User: How can a binder grip a helical surface where aromatic rings, which favor burial, lie among arginines and lysines, which need water or a countercharge? The target is large ribosomal subunit protein uL29 from Chloroflexota.

Target sequence: MRVHDVRELNDDQLREELTKAYREYQNLRFRMTTNQLPDTNQPKLVRKSIARLKTIMRERGLDQ

Starting minibinder: MTLEEFEKLSLEEQKREISRTLYKIEDAIMEIFDPLDDLNAKAKKIAKDDPKLKKEADKILKIIKKIMDTISGEIDPKHNEAFDVAEEIAKQ

This is the structural model for those sequences.
Amino acid sequence: MRVHDVRELNDDQLREELTKAYREYQNLRFRMTTNQLPDTNQPKLVRKSIARLKTIMRERGLDQ
Amino acid sequence: MTLEEFEKLSLEEQKREISRTLYKIEDAIMEIFDPLDDLNAKAKKIAKDDPKLKKEADKILKIIKKIMDTISGEIDPKHNEAFDVAEEIAKQ
Repeated sequence: MRVHDVRELNDDQLREELTKAYREYQNLRFRMTTNQLPDTNQPKLVRKSIARLKTIMRERGLDQ
Repeated sequence: MTLEEFEKLSLEEQKREISRTLYKIEDAIMEIFDPLDDLNAKAKKIAKDDPKLKKEADKILKIIKKIMDTISGEIDPKHNEAFDVAEEIAKQ
């Protein structure tokens, strides 16, 4: 998800998207341990998404 | 944040801080898991390419797999349960 798209989310949507991103990363971990993840770049993309969400949440004071 | 600082927060701020701490724990899990997965890939290559080191590489692979399985199979589900409870508390 691009930074521009993240900035359009309201506060509740931001929290929901962050939760989804962490759970997707956990799912990717499970797929990696079961040899079901052929694209090793997917975890990196999700990590970048998490970083973007956290940046916007910090700007809005939501992680306080 | 120290416990002293936490005690000075309002109840609503305390609820959010618990959730934030659980996100910090997830970040730490990511920081542990990614190098383990990278090491797993490198040890597999050694085991394939070097017959003299295959036995040692296989020992490392067994340990790494056990740790990675524990993270993805046991720790992640329990962390999600804790996070769900913390989010329900924050909504109250």

Reply: It has to balance nonpolar packing against the needs of charged groups, and this 92-residue binder faces the site with its second and third helices. Each round compares a mutated binder with the parent, the best design so far. All the structures and outcomes come from computation, with no experiment to confirm them.

User: What happens on changing methionine 30 to leucine, in helix 2?

Reply: The variant is expected to be a weaker binder, so methionine stays. Met30 rests against target Tyr25, whereas the leucine variant has no reliably predicted placement. Both side chains are nonpolar, which suggests that methionine's reach or flexibility matters here.

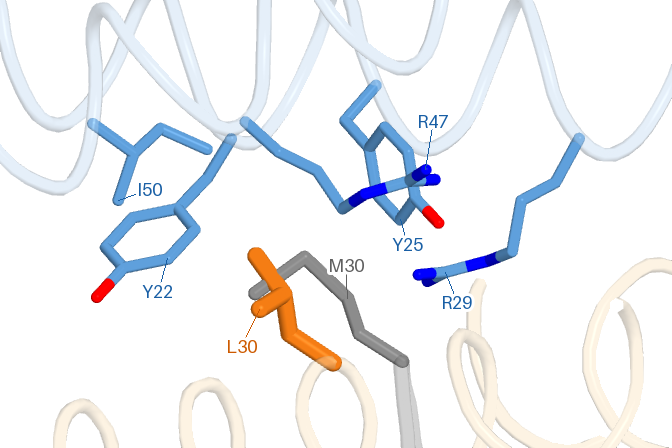
Methionine 30 to leucine, with the old side chain gray, the new one orange, and target residues, including Tyr25, Arg47 and Ile50, blue. In every panel, a dashed line is a polar contact in that particular model; some don't hold up in repeat predictions, and the text doesn't count them.

User: And tyrosine 23 to methionine, on the same helix?

Reply: Predicted binding is about the same, and the parent stands. Tyr23 touches target Leu18 and Tyr22 and hydrogen-bonds to target Thr19. Methionine loses that bond but keeps the packing and reaches target Gln64, which may compensate.

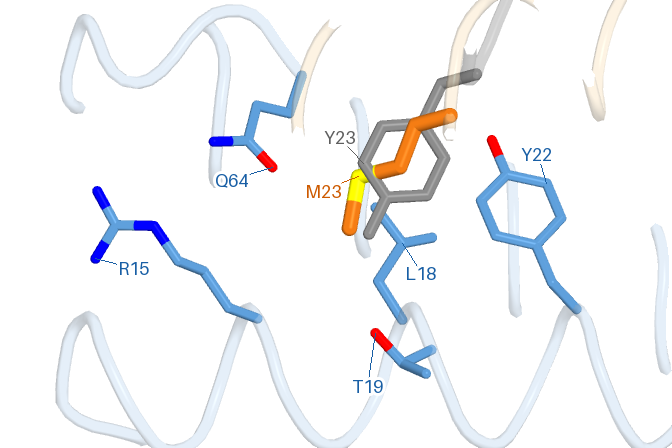
Tyrosine 23 to methionine beside target Leu18, Thr19, Tyr22 and Gln64.

User: What about isoleucine 46 to leucine together with methionine 68 to phenylalanine?

Reply: This pair is expected to give a weaker binder and is dropped. Ile46, in helix 2, has no consistent target contact, while Met68, in helix 3, lies against target Thr33. The mutant complex is too uncertain to interpret, and neither mutation can be blamed alone.

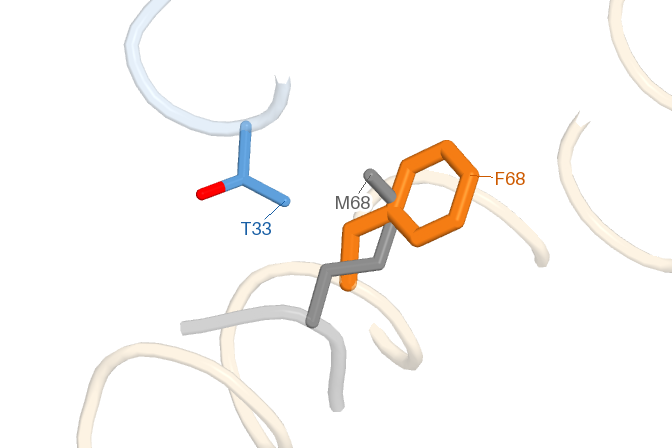
Methionine 68 to phenylalanine beside target Thr33.

User: How does phenylalanine 33 to arginine fare?

Reply: A far weaker binder is expected, so phenylalanine remains. From helix 2, its ring meets target Arg29, Met32 and Thr33. No dependable arrangement emerges with arginine, plausibly because it replaces a nonpolar face with a positive charge next to target Arg29.

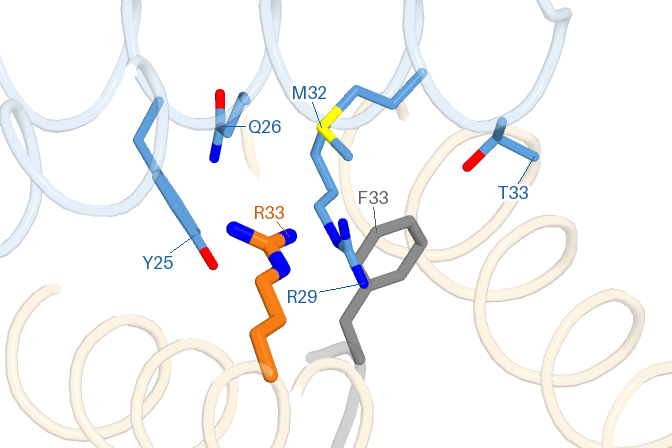
Phenylalanine 33 to arginine among target Tyr25, Arg29, Met32 and Thr33.

User: Suppose we combine arginine 16 to serine with serine 72 to histidine?

Reply: That design is expected to be a far weaker binder and is set aside. Binder Arg16 only grazes target Arg15, but Ser72, in helix 3, fits against target Arg29 and Phe30 and hydrogen-bonds to target Thr33. The variant cannot be placed with confidence. Histidine may crowd that spot, though the round does not separate the mutations.

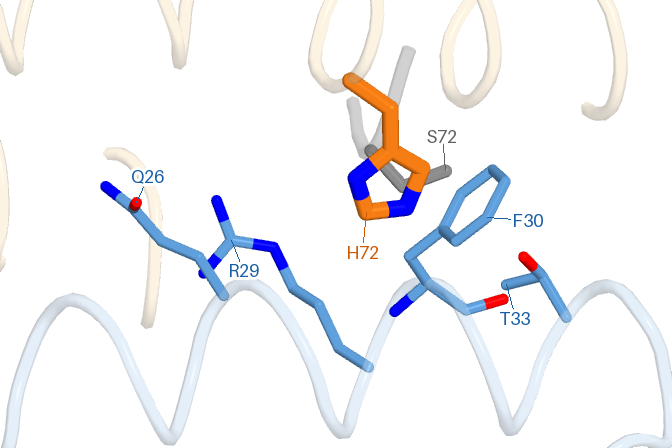
Serine 72 to histidine near target Arg29, Phe30 and Thr33.

User: What does aspartate 76 to alanine do in helix 3?

Reply: It is expected to make a stronger binder, which becomes the parent. Alanine keeps the contact with target Gln26 and gives up a salt bridge to target Arg29, which now pairs with binder Asp37. Binder Asp27 and Phe33 gain packing on target Tyr22 and Tyr25, respectively. Meanwhile, binder Phe33 leaves target Met32, binder Asp34 loses its hydrogen bond to target Tyr25, and binder Met68 eases away from target Thr33. Alanine favors helices and is cheaper to bury than a carboxylate, which may outweigh those losses.

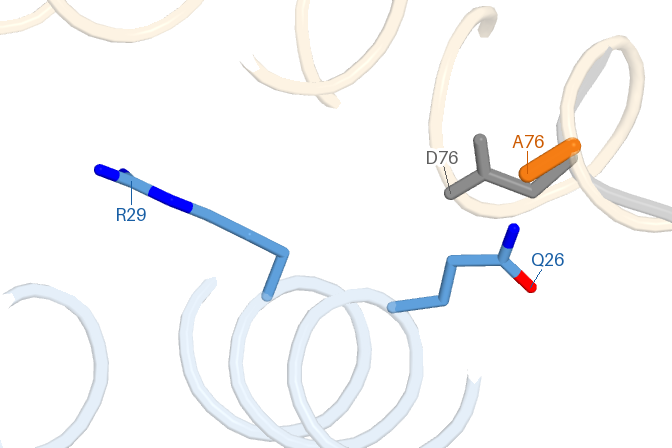
Aspartate 76 to alanine beside target Gln26 and Arg29.

User: Farther along that helix, what about phenylalanine 83 to tyrosine?

Reply: Expected binding is essentially unchanged, so the mutation is not kept. Either ring touches target Thr19, and tyrosine adds a hydrogen bond to it. That bond may merely replace one with water.

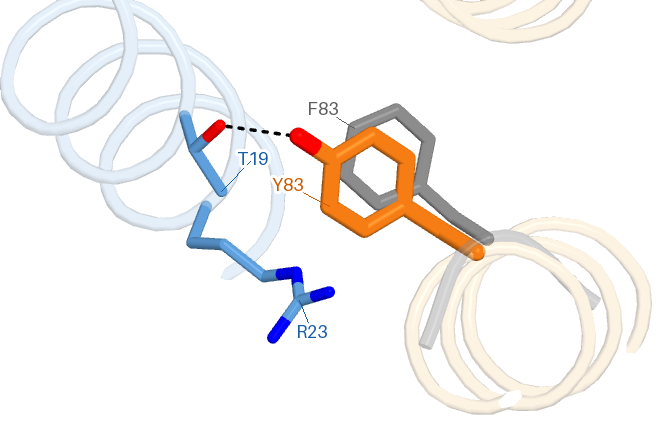
Phenylalanine 83 to tyrosine near target Thr19 and Arg23.

User: And a charge reversal, glutamate 26 to lysine?

Reply: The variant is expected to be neither stronger nor weaker, and the parent stays. Both side chains reach from helix 2 to target Tyr22. Lysine loses the hydrogen bond to target Gln26 and puts positive charge near target Arg23, which loses its hydrogen bond with binder Asn80. Such tolerance suggests that glutamate's polar contacts contribute little overall.

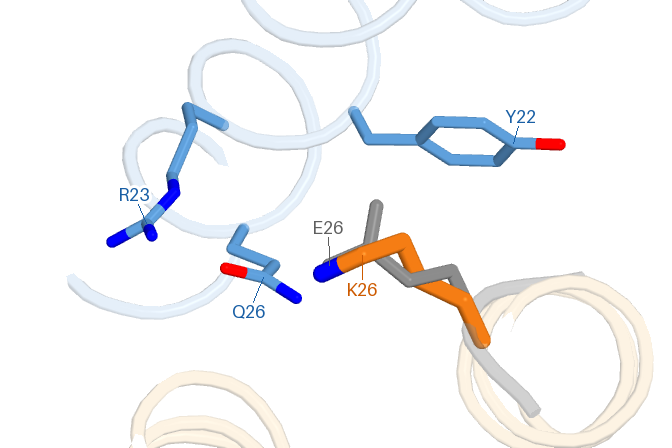
Glutamate 26 to lysine among target Tyr22, Arg23 and Gln26.

User: What comes of arginine 20 to tyrosine, in helix 2?

Reply: Predicted strength holds level, and arginine is retained. Arg20 leans on target Gln64, while tyrosine also touches target Asp63 and hydrogen-bonds to its backbone. These residues end the target chain in a loop, where mobility may make extra contacts worth little.

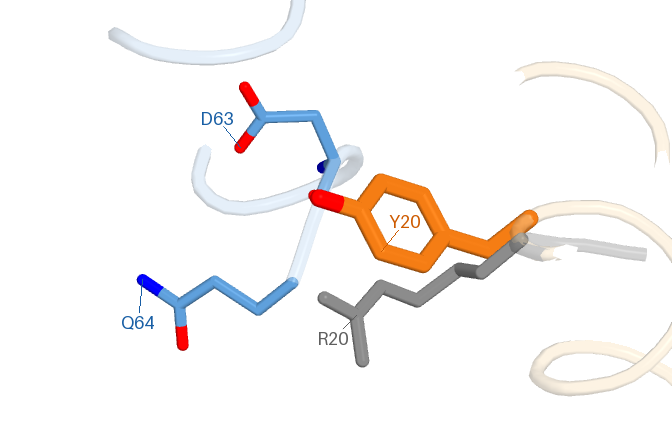
Arginine 20 to tyrosine beside target Asp63 and Gln64.

User: How about methionine 68 to aspartate?

Reply: The expectation is a weaker binder, so Met68 stays. In this parent it only brushes target Thr33. Aspartate packs there and forms a salt bridge with target Arg29. Binder Asp69 also gains a hydrogen bond to target Thr33, while binder Asn80 loses one to target Arg23. The contacts do not readily explain the decline, though stripping water from a carboxylate may cost more than the bridge repays.

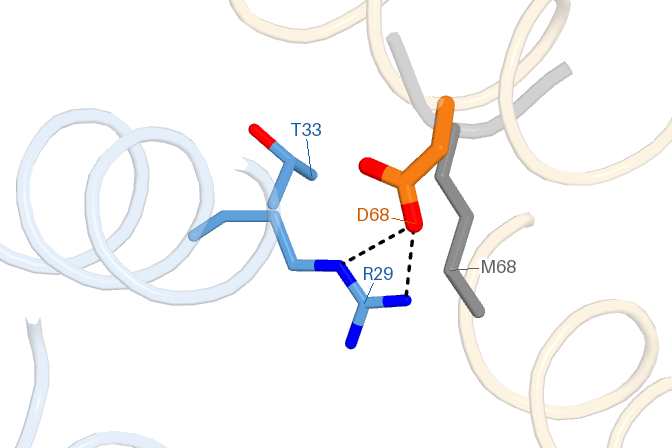
Methionine 68 to aspartate near target Arg29 and Thr33.

User: What if aspartate 27 to isoleucine accompanies aspartate 84 to alanine?

Reply: Together they are expected to yield a far weaker binder, and neither is kept. Asp27, in helix 2, packs against and hydrogen-bonds to target Tyr22 and pairs with target Lys54. Asp84, in helix 3, pairs with target Arg23. The variant has no trustworthy bound model. Removing both salt bridges is a likely cause, but their separate worth is unknown.

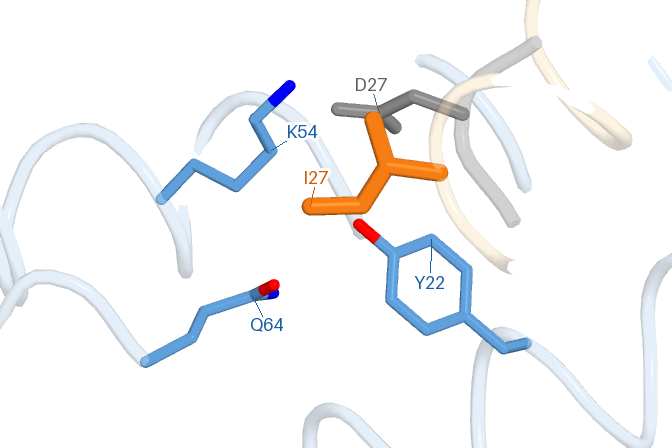
Aspartate 27 to isoleucine near target Tyr22, Lys54 and Gln64.

User: And phenylalanine 33 to methionine?

Reply: This is expected to be a weaker binder, leaving the parent in place. Both side chains contact target Tyr25 and Arg29, so the partners alone do not explain it. A flat, rigid ring may cover them better than a flexible chain.

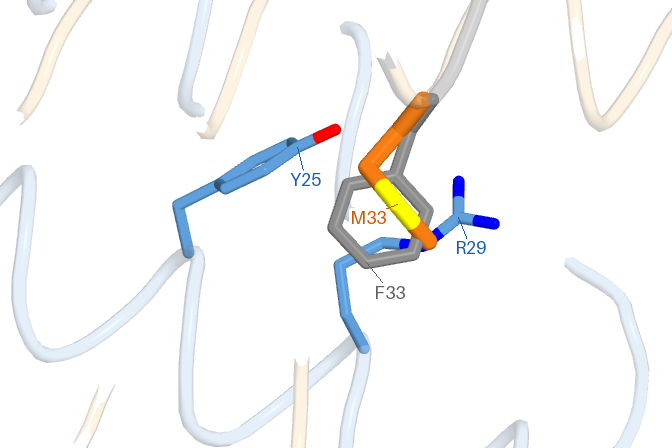
Phenylalanine 33 to methionine beside target Tyr25 and Arg29.

User: What follows from aspartate 69 to leucine, in helix 3?

Reply: The result is expected to be a far stronger binder and takes over as parent. Aspartate hardly reaches target Thr33, whereas leucine settles against both it and target Phe30. Covering that aromatic ring with a nonpolar side chain probably drives the gain. It comes despite lost hydrogen bonds from binder Tyr23, Glu26 and Lys65 to target Thr19, Gln26 and the Thr33 backbone, respectively.

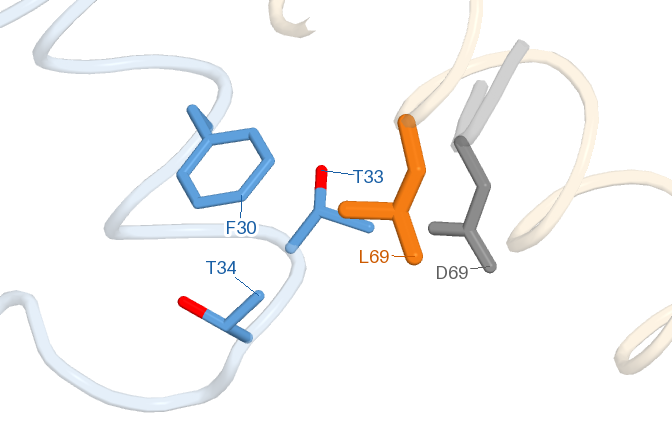
Aspartate 69 to leucine near target Phe30, Thr33 and Thr34.

User: How does methionine 30 to serine compare with that parent?

Reply: It is expected to be a weaker binder and is not carried forward. Met30 now spans target Tyr25, Arg47 and Ile50, while serine reaches only target Tyr22 and Tyr25. Binder Tyr23 gains hydrogen bonds to target Thr19 and the Arg15 backbone, and binder Glu31 pairs with target Lys54, apparently without making up the loss. As with leucine, the likely shortfall is methionine's long, adaptable reach.

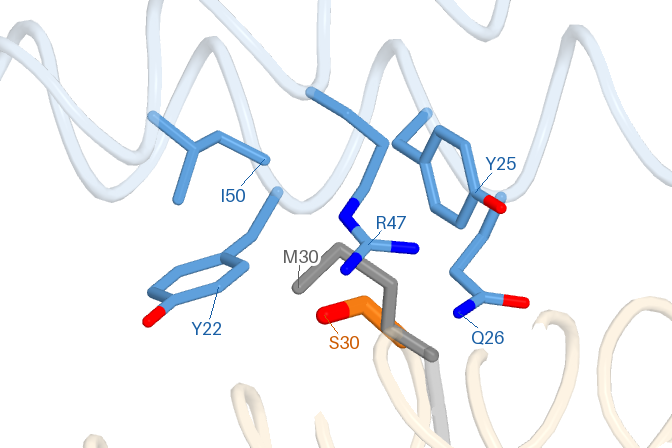
Methionine 30 to serine among target Tyr22, Tyr25, Arg47 and Ile50.

User: What about glutamate 26 to serine plus serine 72 to alanine?

Reply: A stronger binder is expected, and both mutations pass into the parent. Position 26 still touches target Tyr22. Position 72 keeps target Phe30 and exchanges target Gln26 for Arg29. Binder Tyr23 gains hydrogen bonds to target Thr19 and the Arg15 backbone, and binder Met30 adds target Tyr22, although binder Phe33 loses target Tyr25. Smaller side chains may let the helices sit more snugly, but neither mutation can claim the credit alone.

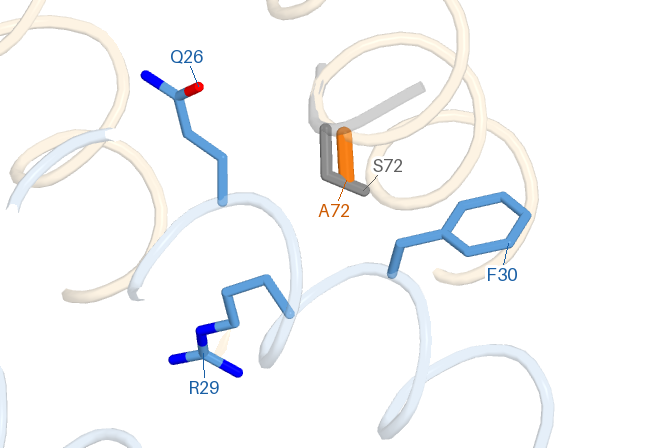
Serine 72 to alanine beside target Gln26, Arg29 and Phe30.

User: And lysine 78 to leucine, in helix 3?

Reply: No real change in binding is predicted, so lysine stays. Neither side chain makes lasting contact with the target. A salt bridge between binder Glu31 and target Arg47 disappears, with no evident penalty.

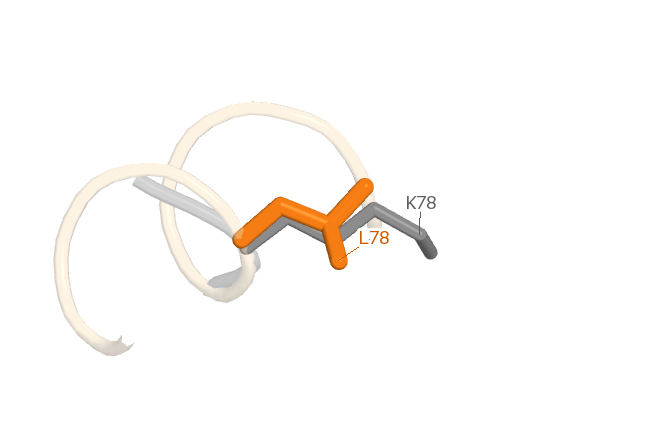
Lysine 78 to leucine, with no target residue near enough to be drawn.

User: Which design comes out best overall?

Reply: It is the one combining aspartate 76 to alanine, aspartate 69 to leucine, glutamate 26 to serine and serine 72 to alanine. It is expected to be a far stronger binder than the start, and its interface is modelled with confidence.

Final sequence: MTLEEFEKLSLEEQKREISRTLYKISDAIMEIFDPLDDLNAKAKKIAKDDPKLKKEADKILKIIKKIMLTIAGEIAPKHNEAFDVAEEIAKQ

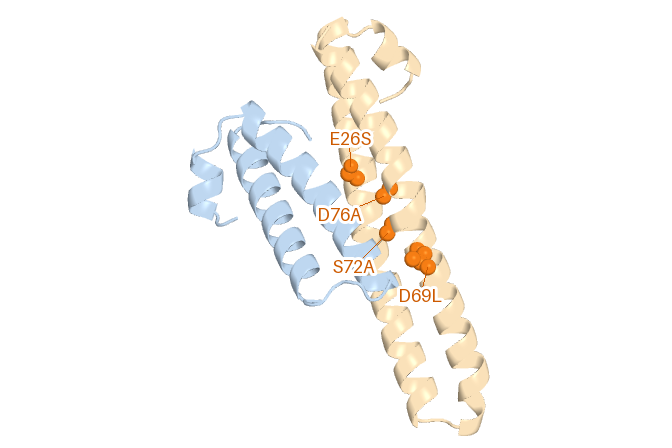
The whole final complex, with the target pale blue, the binder pale orange and side chains that differ from the start as orange spheres.

User: So what does this target want from a binder?

Reply: The predictions favor a nonpolar center bordered by acidic side chains. On binder helix 2, that means flexible Met30 against target Tyr22, Tyr25, Arg47 and Ile50, and aromatic Phe33 against target Arg29. On helix 3, it means Leu69 over target Phe30 and Thr33, and small Ala76 against target Gln26. Small residues at binder positions 26 and 72 are favored as a pair, and position 23 accepts tyrosine or methionine.

Around this center, binder Asp27 pairs with target Lys54, binder Glu31 and Asp34 with target Arg47, binder Asp37 with target Arg29, and binder Asp84 with target Arg23.

The predictions disfavor aspartate at binder positions 68, 69 and 76, leucine or serine at 30, arginine or methionine at 33, and removing the acids at 27 and 84 together. Bulk at 72 is suspect, though never examined alone. Added hydrogen bonds from positions 20 and 83 bring no expected gain.